Nanobody variants against a DUF4258 domain-containing protein

Target, a DUF4258 domain-containing protein from Gammaproteobacteria: MKVRKTKKWLAENDHLIHATMQKVASHVQREEGEWVLNTITLEGQDIPFKYKRRRRYKSLNGARVDIVYYPDKEVIARMTFEYMKVVKIALS

Starting nanobody: EVQLVESGGGLVQPGRSLTLSCAASGFGIRFSVLGWYRQAPGKQRELVAAISVTKATYADSVKGRFTISRDNAKNSIYLQMNSLRPEDTALYYCAALNLTSGKLYWGQGTQVTVSS

Structure prediction before any mutation:
């Protein structure tokens, strides 16, 4: 059955941020269970960008990308911190 | 090799101040979330203060008395502890969560004892 993707869900996703031609400063791929967690940093930004994949892909380190994301929060070791959750990323 | 080394602990009287320092080596702290934790005998380790890229947060029991700070150029983390109380007595640990690798590093701890 369809999950509740109502006005509330759409409103949260209406705040997606789009950025083009962003230079990737670093790209780390880390296996986490059945997923590969991807963490990238962009030149000019201090906050990390994260997404998951089913396998490793070629590193985006040094590439230019178009990216769609939104701010999110994570708790590790009881520390709460901000990161950007990537919805879509592709070479420019 | 990655290391976190705490210093600045000691025995102090109630109402006094201490500054804890934590020197990181083997990695840069710029893309890390940094924290100070403490553990008193017979208790679980608790978060005292954390500082992300953008902001600091504190446990309710230390708000207004403790200040966490970071110096990325010196690769160091600090905890200024003012108006110390006997309840602040604990082994204090520095921690760093590297946001790009996901690895969490711990120091060995420095003892703070607040007693008359």
């Amino acid at each position: 059955m369809k999950v509740r993707k109502t006005k509330k869900w759409l409103a949260e996703n209406d705040h997606l941020i789009h950025a083009t031609m962003q230079k990737v400063a670093s790209h780390v791929q880390r296996e986490e269970g059945e997923w590969v967690l991807n963490t990238i940093t962009l030149e000019g930004q201090d906050i990390p960008f994260k997404y998951k994949r089913r396998r490793r892909y070629k590193s985006l380190n040094g590439a230019r990308v178009d990216i769609v994301y939104y701010p999110d929060k994570e708790v590790i070791a009881r520390m709460t911190f901000e990161y950007m959750k990537v919805v879509k990323i592709a070479l420019s | 090799e990655v290391q976190l080394v705490e210093s600045g602990g000691g025995l102090v009287q109630p109402g006094r101040s201490l500054t804890l320092s934590c020197a990181a080596s083997g990695f840069g702290i710029r893309f890390s979330v940094l924290g100070w934790y403490r553990q008193a005998p017979g208790k679980q380790r608790e978060l005292v203060a954390a500082i992300s890229v953008t902001k600091a947060t504190y446990a309710d029991s230390v708000k207004g008395r403790f200040t966490i700070s970071r110096d990325n150029a010196k690769n160091s983390i600090y905890l200024q502890m003012n108006s110390l109380r006997p309840e602040d007595t604990a082994l204090y640990y520095c921690a760093a969560l590297n946001l790009t690798s996901g690895k969490l590093y711990w120091g060995q701890g420095t003892q703070v004892t607040v007693s008359s």

The site spans strands and loops of the target, where the hydrophobic P48, I76, M79 and F81 are joined by polar T39 and T41, acidic D46 and E82, and basic R30, K50 and K73. All structures and binding outcomes here are computed predictions, with nothing measured in the laboratory.

Residues are numbered sequentially along each chain, and every substitution is in the binder. Each mutant is made from and compared with the working design, the best so far, initially the starting nanobody.

1. Problem: Binder R30 in CDR1 forms a salt bridge with target D46. Could R30G cost the binder some of its grip? Solution: Yes, the predicted grip loosens, so arginine stays. The mutant has no reliable pose, but glycine cannot supply the charge pair, which probably explains the loss.

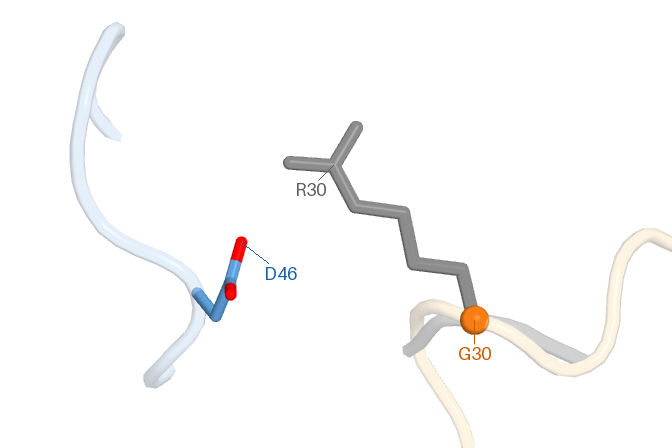
R30G laid onto the working design's pose near target D46, with the old side chain gray, the new one orange and target residues blue. In every panel, a dashed line is a polar contact in that particular model; the discussion ignores those that don't recur across predictions.

2. Problem: V53 in CDR2 rests against target D46. In what direction, if any, would V53K move binding? Solution: Downward, by prediction, and valine is kept. Lysine might seem a natural partner for aspartate, but its placement is uncertain. This spot may prefer a compact nonpolar group to a long charged one.

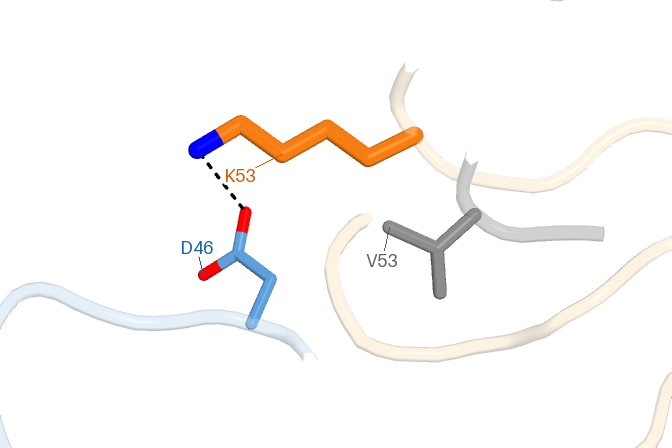
V53K beside target D46.

3. Problem: G35 in CDR1 grazes target M79. In CDR3, S101 makes a backbone hydrogen bond to target R30, which G102 just reaches. I'm worried G35Q, S101E and G102D together might wreck binding. Should I be? Solution: Yes, binding is predicted to worsen greatly, and the set is dropped. No dependable pose emerges. Crowding at binder position 35 is possible, but no single substitution can be blamed.

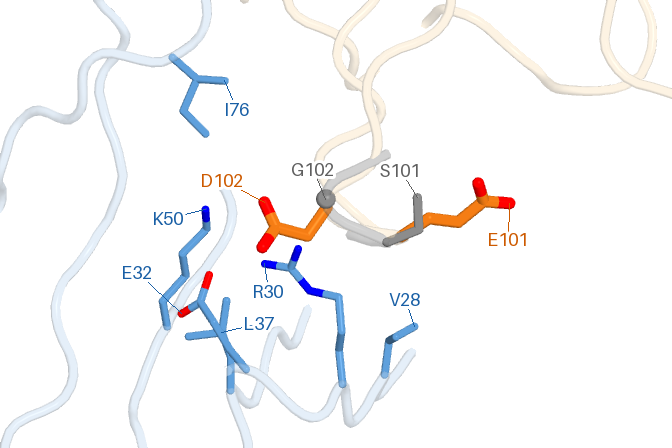
G102D and S101E laid onto the working design's pose, with target R30, E32 and K50.

4. Problem: K55 in CDR2 lies against target E82 and forms a salt bridge with it, but sits near the like-charged target K73. Compared with the working design, does the K55H version have improved binding? Solution: No, predicted binding is on a par, so lysine remains. Histidine only brushes target E82. The bridge may be worth little, or losing the repulsion may offset it.

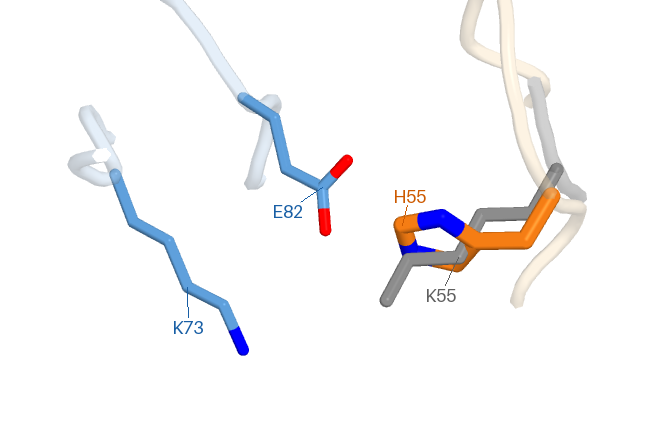
K55H with target K73 and E82.

5. Problem: F31 in CDR1 leans on target T41 and D46, S52 in CDR2 hydrogen-bonds to target E82, and T100 in CDR3 skims target S26, V28, T39 and T41. Does combining F31Q, S52N and T100S improve, impair or maintain binding? Solution: It is predicted to impair binding, and none is kept. The new contacts are uncertain. Losing the aromatic ring is one plausible cause, inseparable here from the other changes.

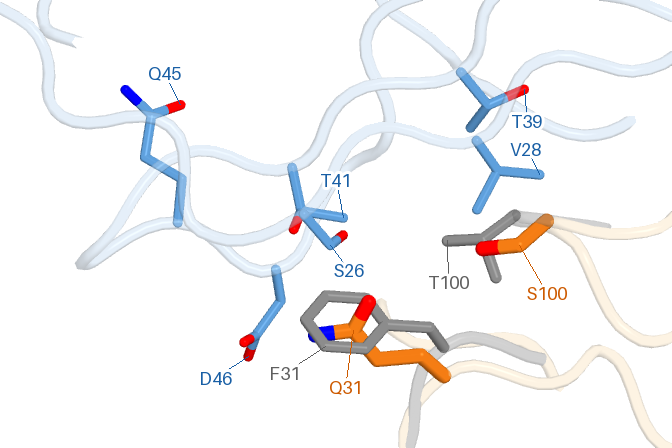
F31Q and T100S with target V28, T39, T41 and D46.

6. Problem: Binder F31 meets target T41 and D46, while target M79 is touched lightly by G35 and more fully by A50 in CDR2. Would F31Y, G35L and A50M leave the nanobody binding any differently? Solution: Yes, far more weakly in the prediction, so the mutant is discarded. It cannot be placed with confidence, though two enlarged side chains may leave too little room for target M79.

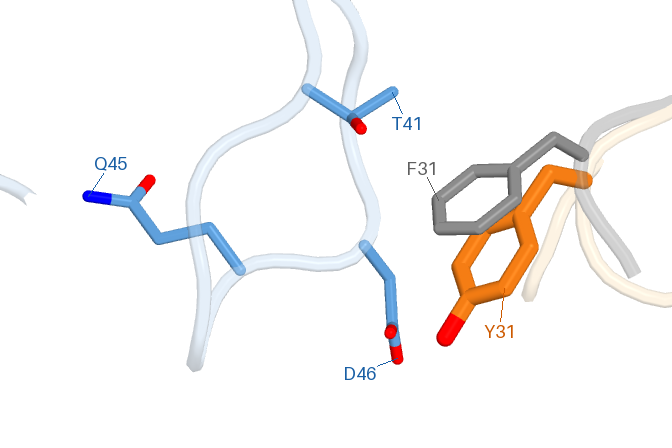
F31Y laid onto the working design's pose, with target T41, Q45 and D46.

7. Problem: In CDR3, L97 packs against target I76 and F81, and L104 grazes target A77 and M79. Binder G35 also grazes that methionine. Could G35A, L97W and L104N cost the binder some grip? Solution: Yes, the modelled grip loosens, and the working design stands. No trustworthy pose shows why. Tryptophan may be too bulky here, although either companion could contribute.

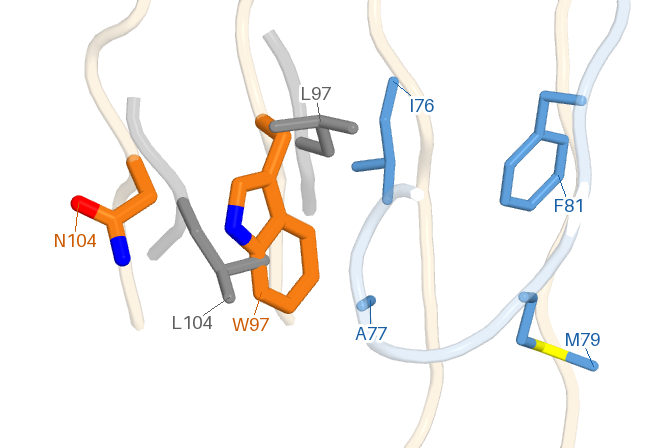
L97W and L104N with target I76, A77, M79 and F81.

8. Problem: Binder V53 contacts target D46. In what direction, if any, would V53I move binding? Solution: In neither; predicted binding stays put, and valine remains. Isoleucine keeps that contact and adds target I47. Set beside V53K, this suggests that a branched nonpolar side chain suits the position, with little reward for extra size.

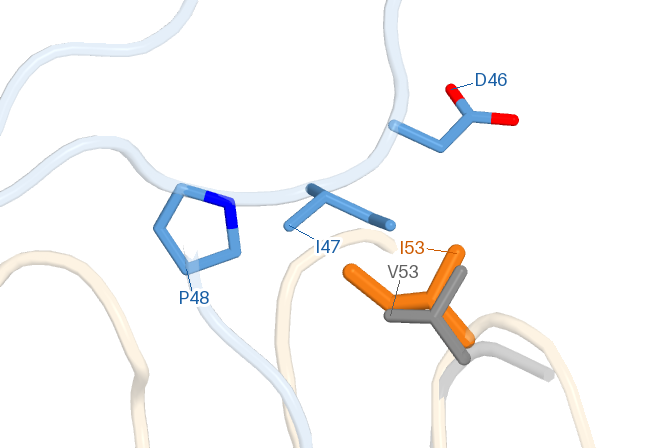
V53I with target D46, I47 and P48.

9. Problem: Binder K55 pairs with target E82, close to target K73. Should I worry that K55R might wreck binding? Solution: No, it seems to leave computed binding alone, and is not adopted. Arginine retains both the salt bridge and the nearby like charge, so the electrostatic balance is probably similar.

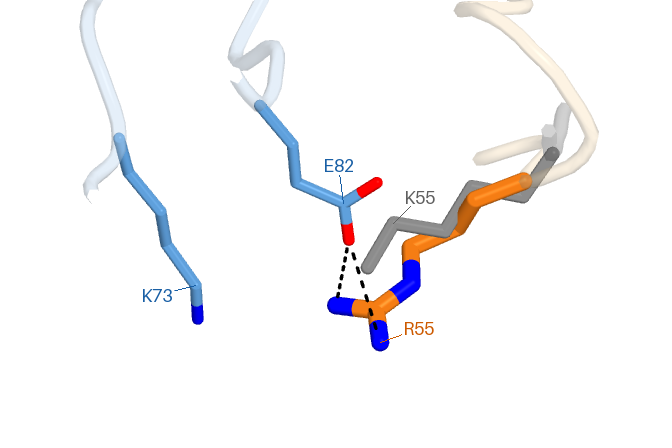
K55R with target K73 and E82.

10. Problem: L34 in CDR1 scarcely reaches target M79, binder L97 sits on target I76 and F81, and binder T100 skims target S26, V28, T39 and T41. Does the version with L34I, L97V and T100F improve on the working design? Solution: No, predicted binding is comparable, and the set is left behind. I34 and V97 keep the old contacts, while F100 settles onto target V28, T39 and T41. Binder L99 gains a backbone hydrogen bond to target K50, and L104 packs against target A77. These added contacts do not explain the unchanged outcome.

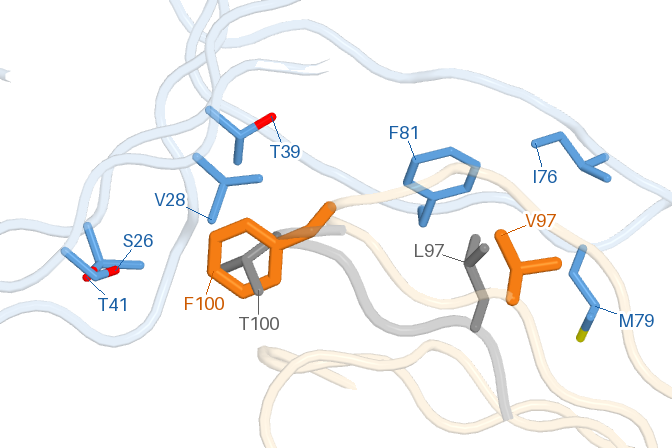
T100F and L97V with target V28, T39, T41, I76 and F81.

11. Problem: S52 in CDR2 hydrogen-bonds to target E82. Would you estimate that S52Q improves, impairs or maintains binding? Solution: It improves predicted binding greatly and enters the working design. Glutamine lies against target F81 and E82 and hydrogen-bonds to the E82 backbone, while binder K55 loses its salt bridge. The longer neutral side chain probably has the reach to combine packing with a bond to the strand's main chain.

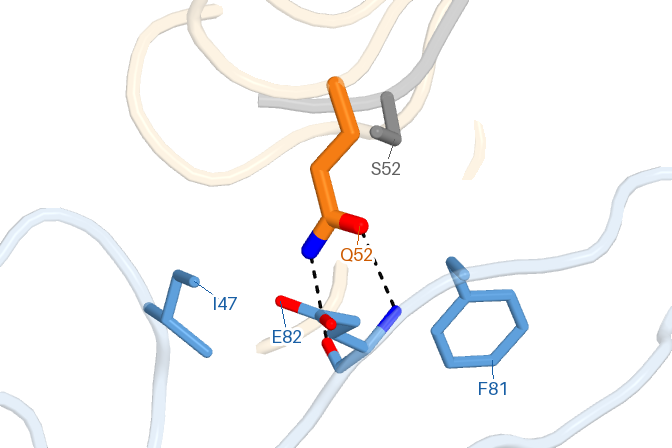
S52Q with target I47, F81 and E82.

12. Problem: L99 in CDR3 nestles against target P48 and F81. Would L99I leave the nanobody binding any differently? Solution: Yes, it is predicted to bind far more weakly, so leucine stays. Isoleucine touches the same residues, binder K55 regains its bridge to target E82, and framework L47 loses its packing against target R78. The contacts hardly explain so large a drop; branching nearer the backbone may fit poorly.

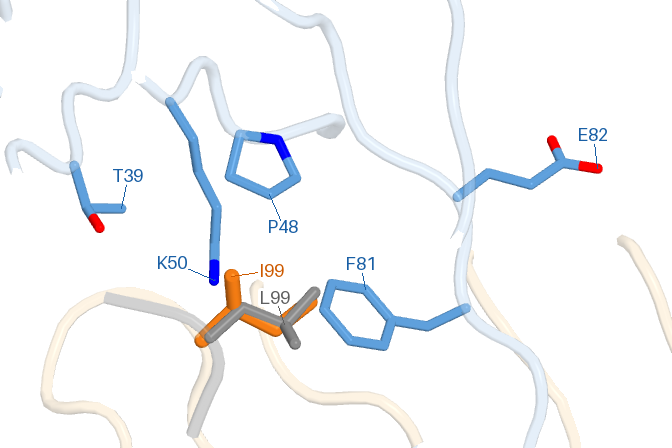
L99I with target P48, K50 and F81.

13. Problem: G102 in CDR3 makes only glancing contact with target R30. Could G102W cost the binder some grip? Solution: No, the predicted grip stays as before, and the working design is unchanged. Tryptophan spreads over target L37, K50, I76, F81 and Y83 and hydrogen-bonds to target T39, against which binder T100 stops packing. The cost of accommodating the ring may cancel its added contacts.

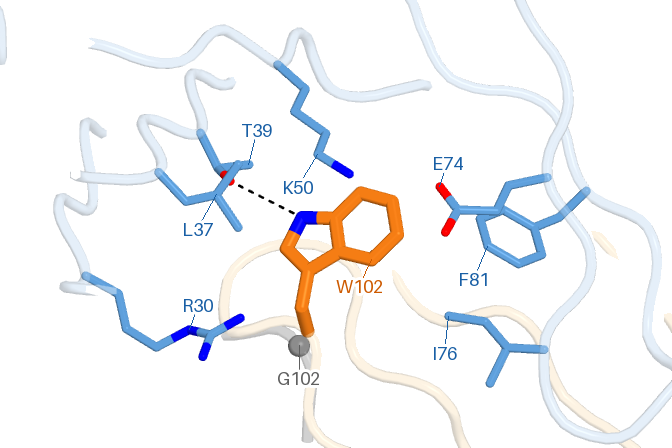
G102W with target R30, L37, T39, K50, I76 and F81.

14. Problem: Binder Q52 lies on target F81 and E82 and bonds to the latter's backbone. Which way, if any, would Q52R move binding? Solution: Steeply downward, by prediction, so glutamine is retained. There is no convincing pose. Despite the acidic neighbour, arginine may be too long, and it lacks the amide's ability to accept a hydrogen bond.

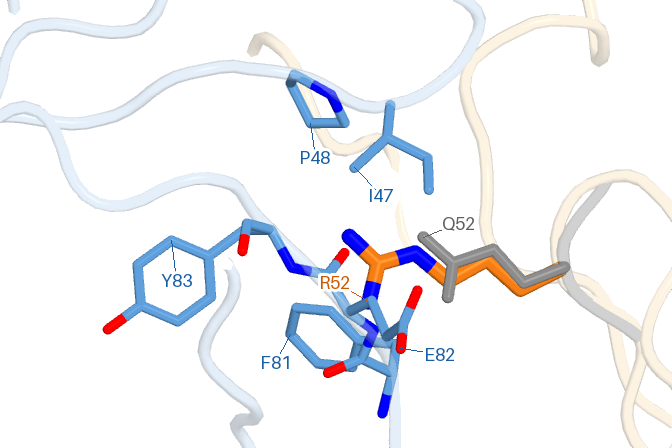
Q52R laid onto the working design's pose, with target I47, F81 and E82.

15. Problem: T100 in CDR3 now rests on target T39. Could you tell me whether the T100L version has improved binding? Solution: Yes, predicted binding improves, and T100L is carried forward. L100 packs against target T41 and makes a backbone hydrogen bond to target R30. Since leucine's side chain cannot hydrogen-bond, it may help partly by changing how the loop sits.

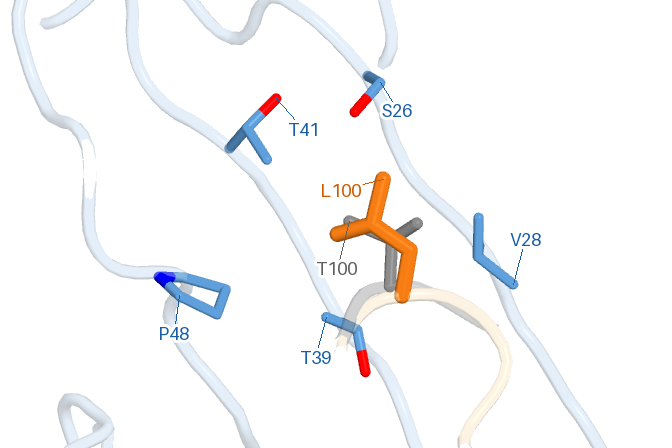
T100L with target V28, T39, T41 and P48.

16. Problem: Binder F31 contacts target T41 and D46, while S101 makes a backbone hydrogen bond to target R30 and G102 grazes it. Do F31Y, S101V and G102D together improve, impair or maintain binding? Solution: They are expected to improve it, and all three join the working design. Y31 and V101 preserve the old contacts, and D102 lies against target R30, forming salt bridges with it and target K50. Binder L99 gains a backbone hydrogen bond to target K50, while L100 loses its packing against target T41. Charge pairing is a plausible reason, but no mutant isolates it.

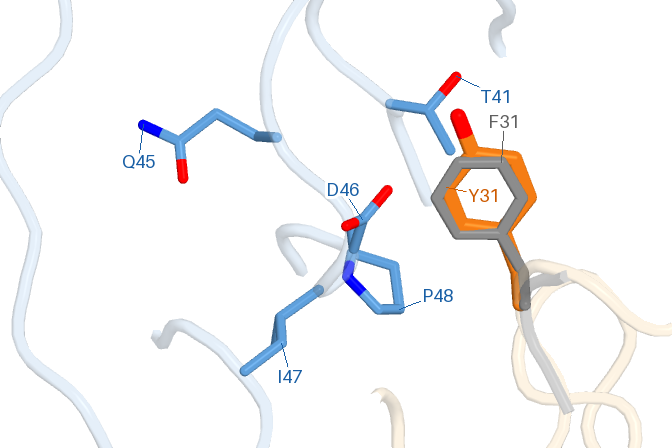
F31Y with target T41, Q45 and D46.

17. Problem: G35 in CDR1 only just reaches target M79. Would G35L make the nanobody bind any differently? Solution: Yes, more weakly by prediction, so glycine stays. Binder L35 and L97 now press on target M79, but V33 and framework Y37 lose their packing there, and Y37 loses its hydrogen bond to the target A77 backbone. Binder Y31 gains a bond to the target Q45 backbone, and K55 a bridge to target E82. Leucine probably displaces the methionine from a better fit, which may also bear on mutants 3, 6 and 7.

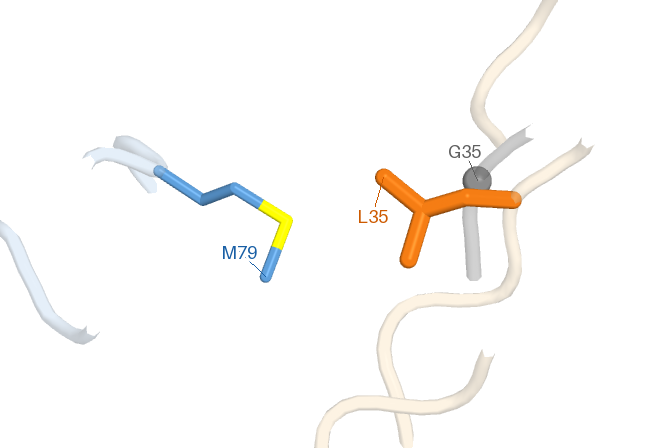
G35L beside target M79.

18. Problem: N98 in CDR3 has no lasting contact with the target. I'm worried N98D might wreck binding. Should I be? Solution: No, it seems to leave predicted binding alone, and asparagine is kept. Aspartate also finds no consistent partner, which probably explains why the added charge matters little.

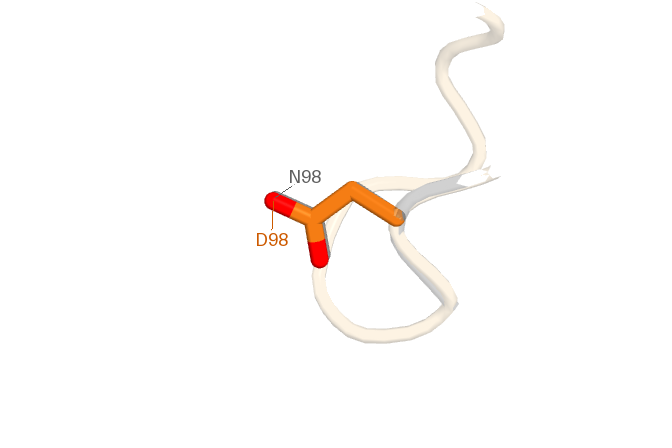
N98D, with no target residue near enough to draw.

The best design overall carries F31Y, S52Q, T100L, S101V and G102D. It has a confidently modelled interface and is predicted to bind far better than the starting nanobody.

Best design: EVQLVESGGGLVQPGRSLTLSCAASGFGIRYSVLGWYRQAPGKQRELVAAIQVTKATYADSVKGRFTISRDNAKNSIYLQMNSLRPEDTALYYCAALNLLVDKLYWGQGTQVTVSS

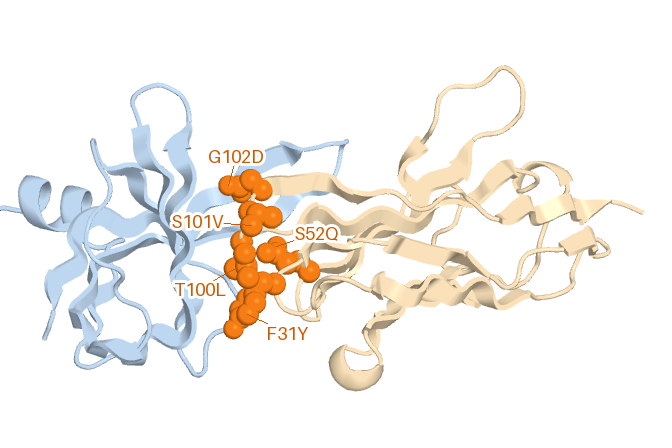
The whole complex, target pale blue and binder pale orange, with side chains that differ from the start as orange spheres.

What does this target want from a binder? The predictions favor nonpolar cover for target P48, I76, M79 and F81, supplied by binder V33, Y37, L47, A50, L97 and L99, with glycine at 35 leaving room. They strongly favor glutamine at binder 52, reaching the target E82 backbone. Around target D46, they favor binder R30, an aromatic ring at 31 and valine or isoleucine at 53. In CDR3 they favor leucine at 100 and, as part of a set with Y31 and V101, aspartate at 102 facing target R30 and K50.

They disfavor removing binder R30, enlarging G35, placing arginine at 52 or lysine at 53, and exchanging L99 even for isoleucine. Binder positions 55 and 98 tolerate the substitutions tried, and large aromatics at 100 or 102 add contacts with no evident gain in predicted binding.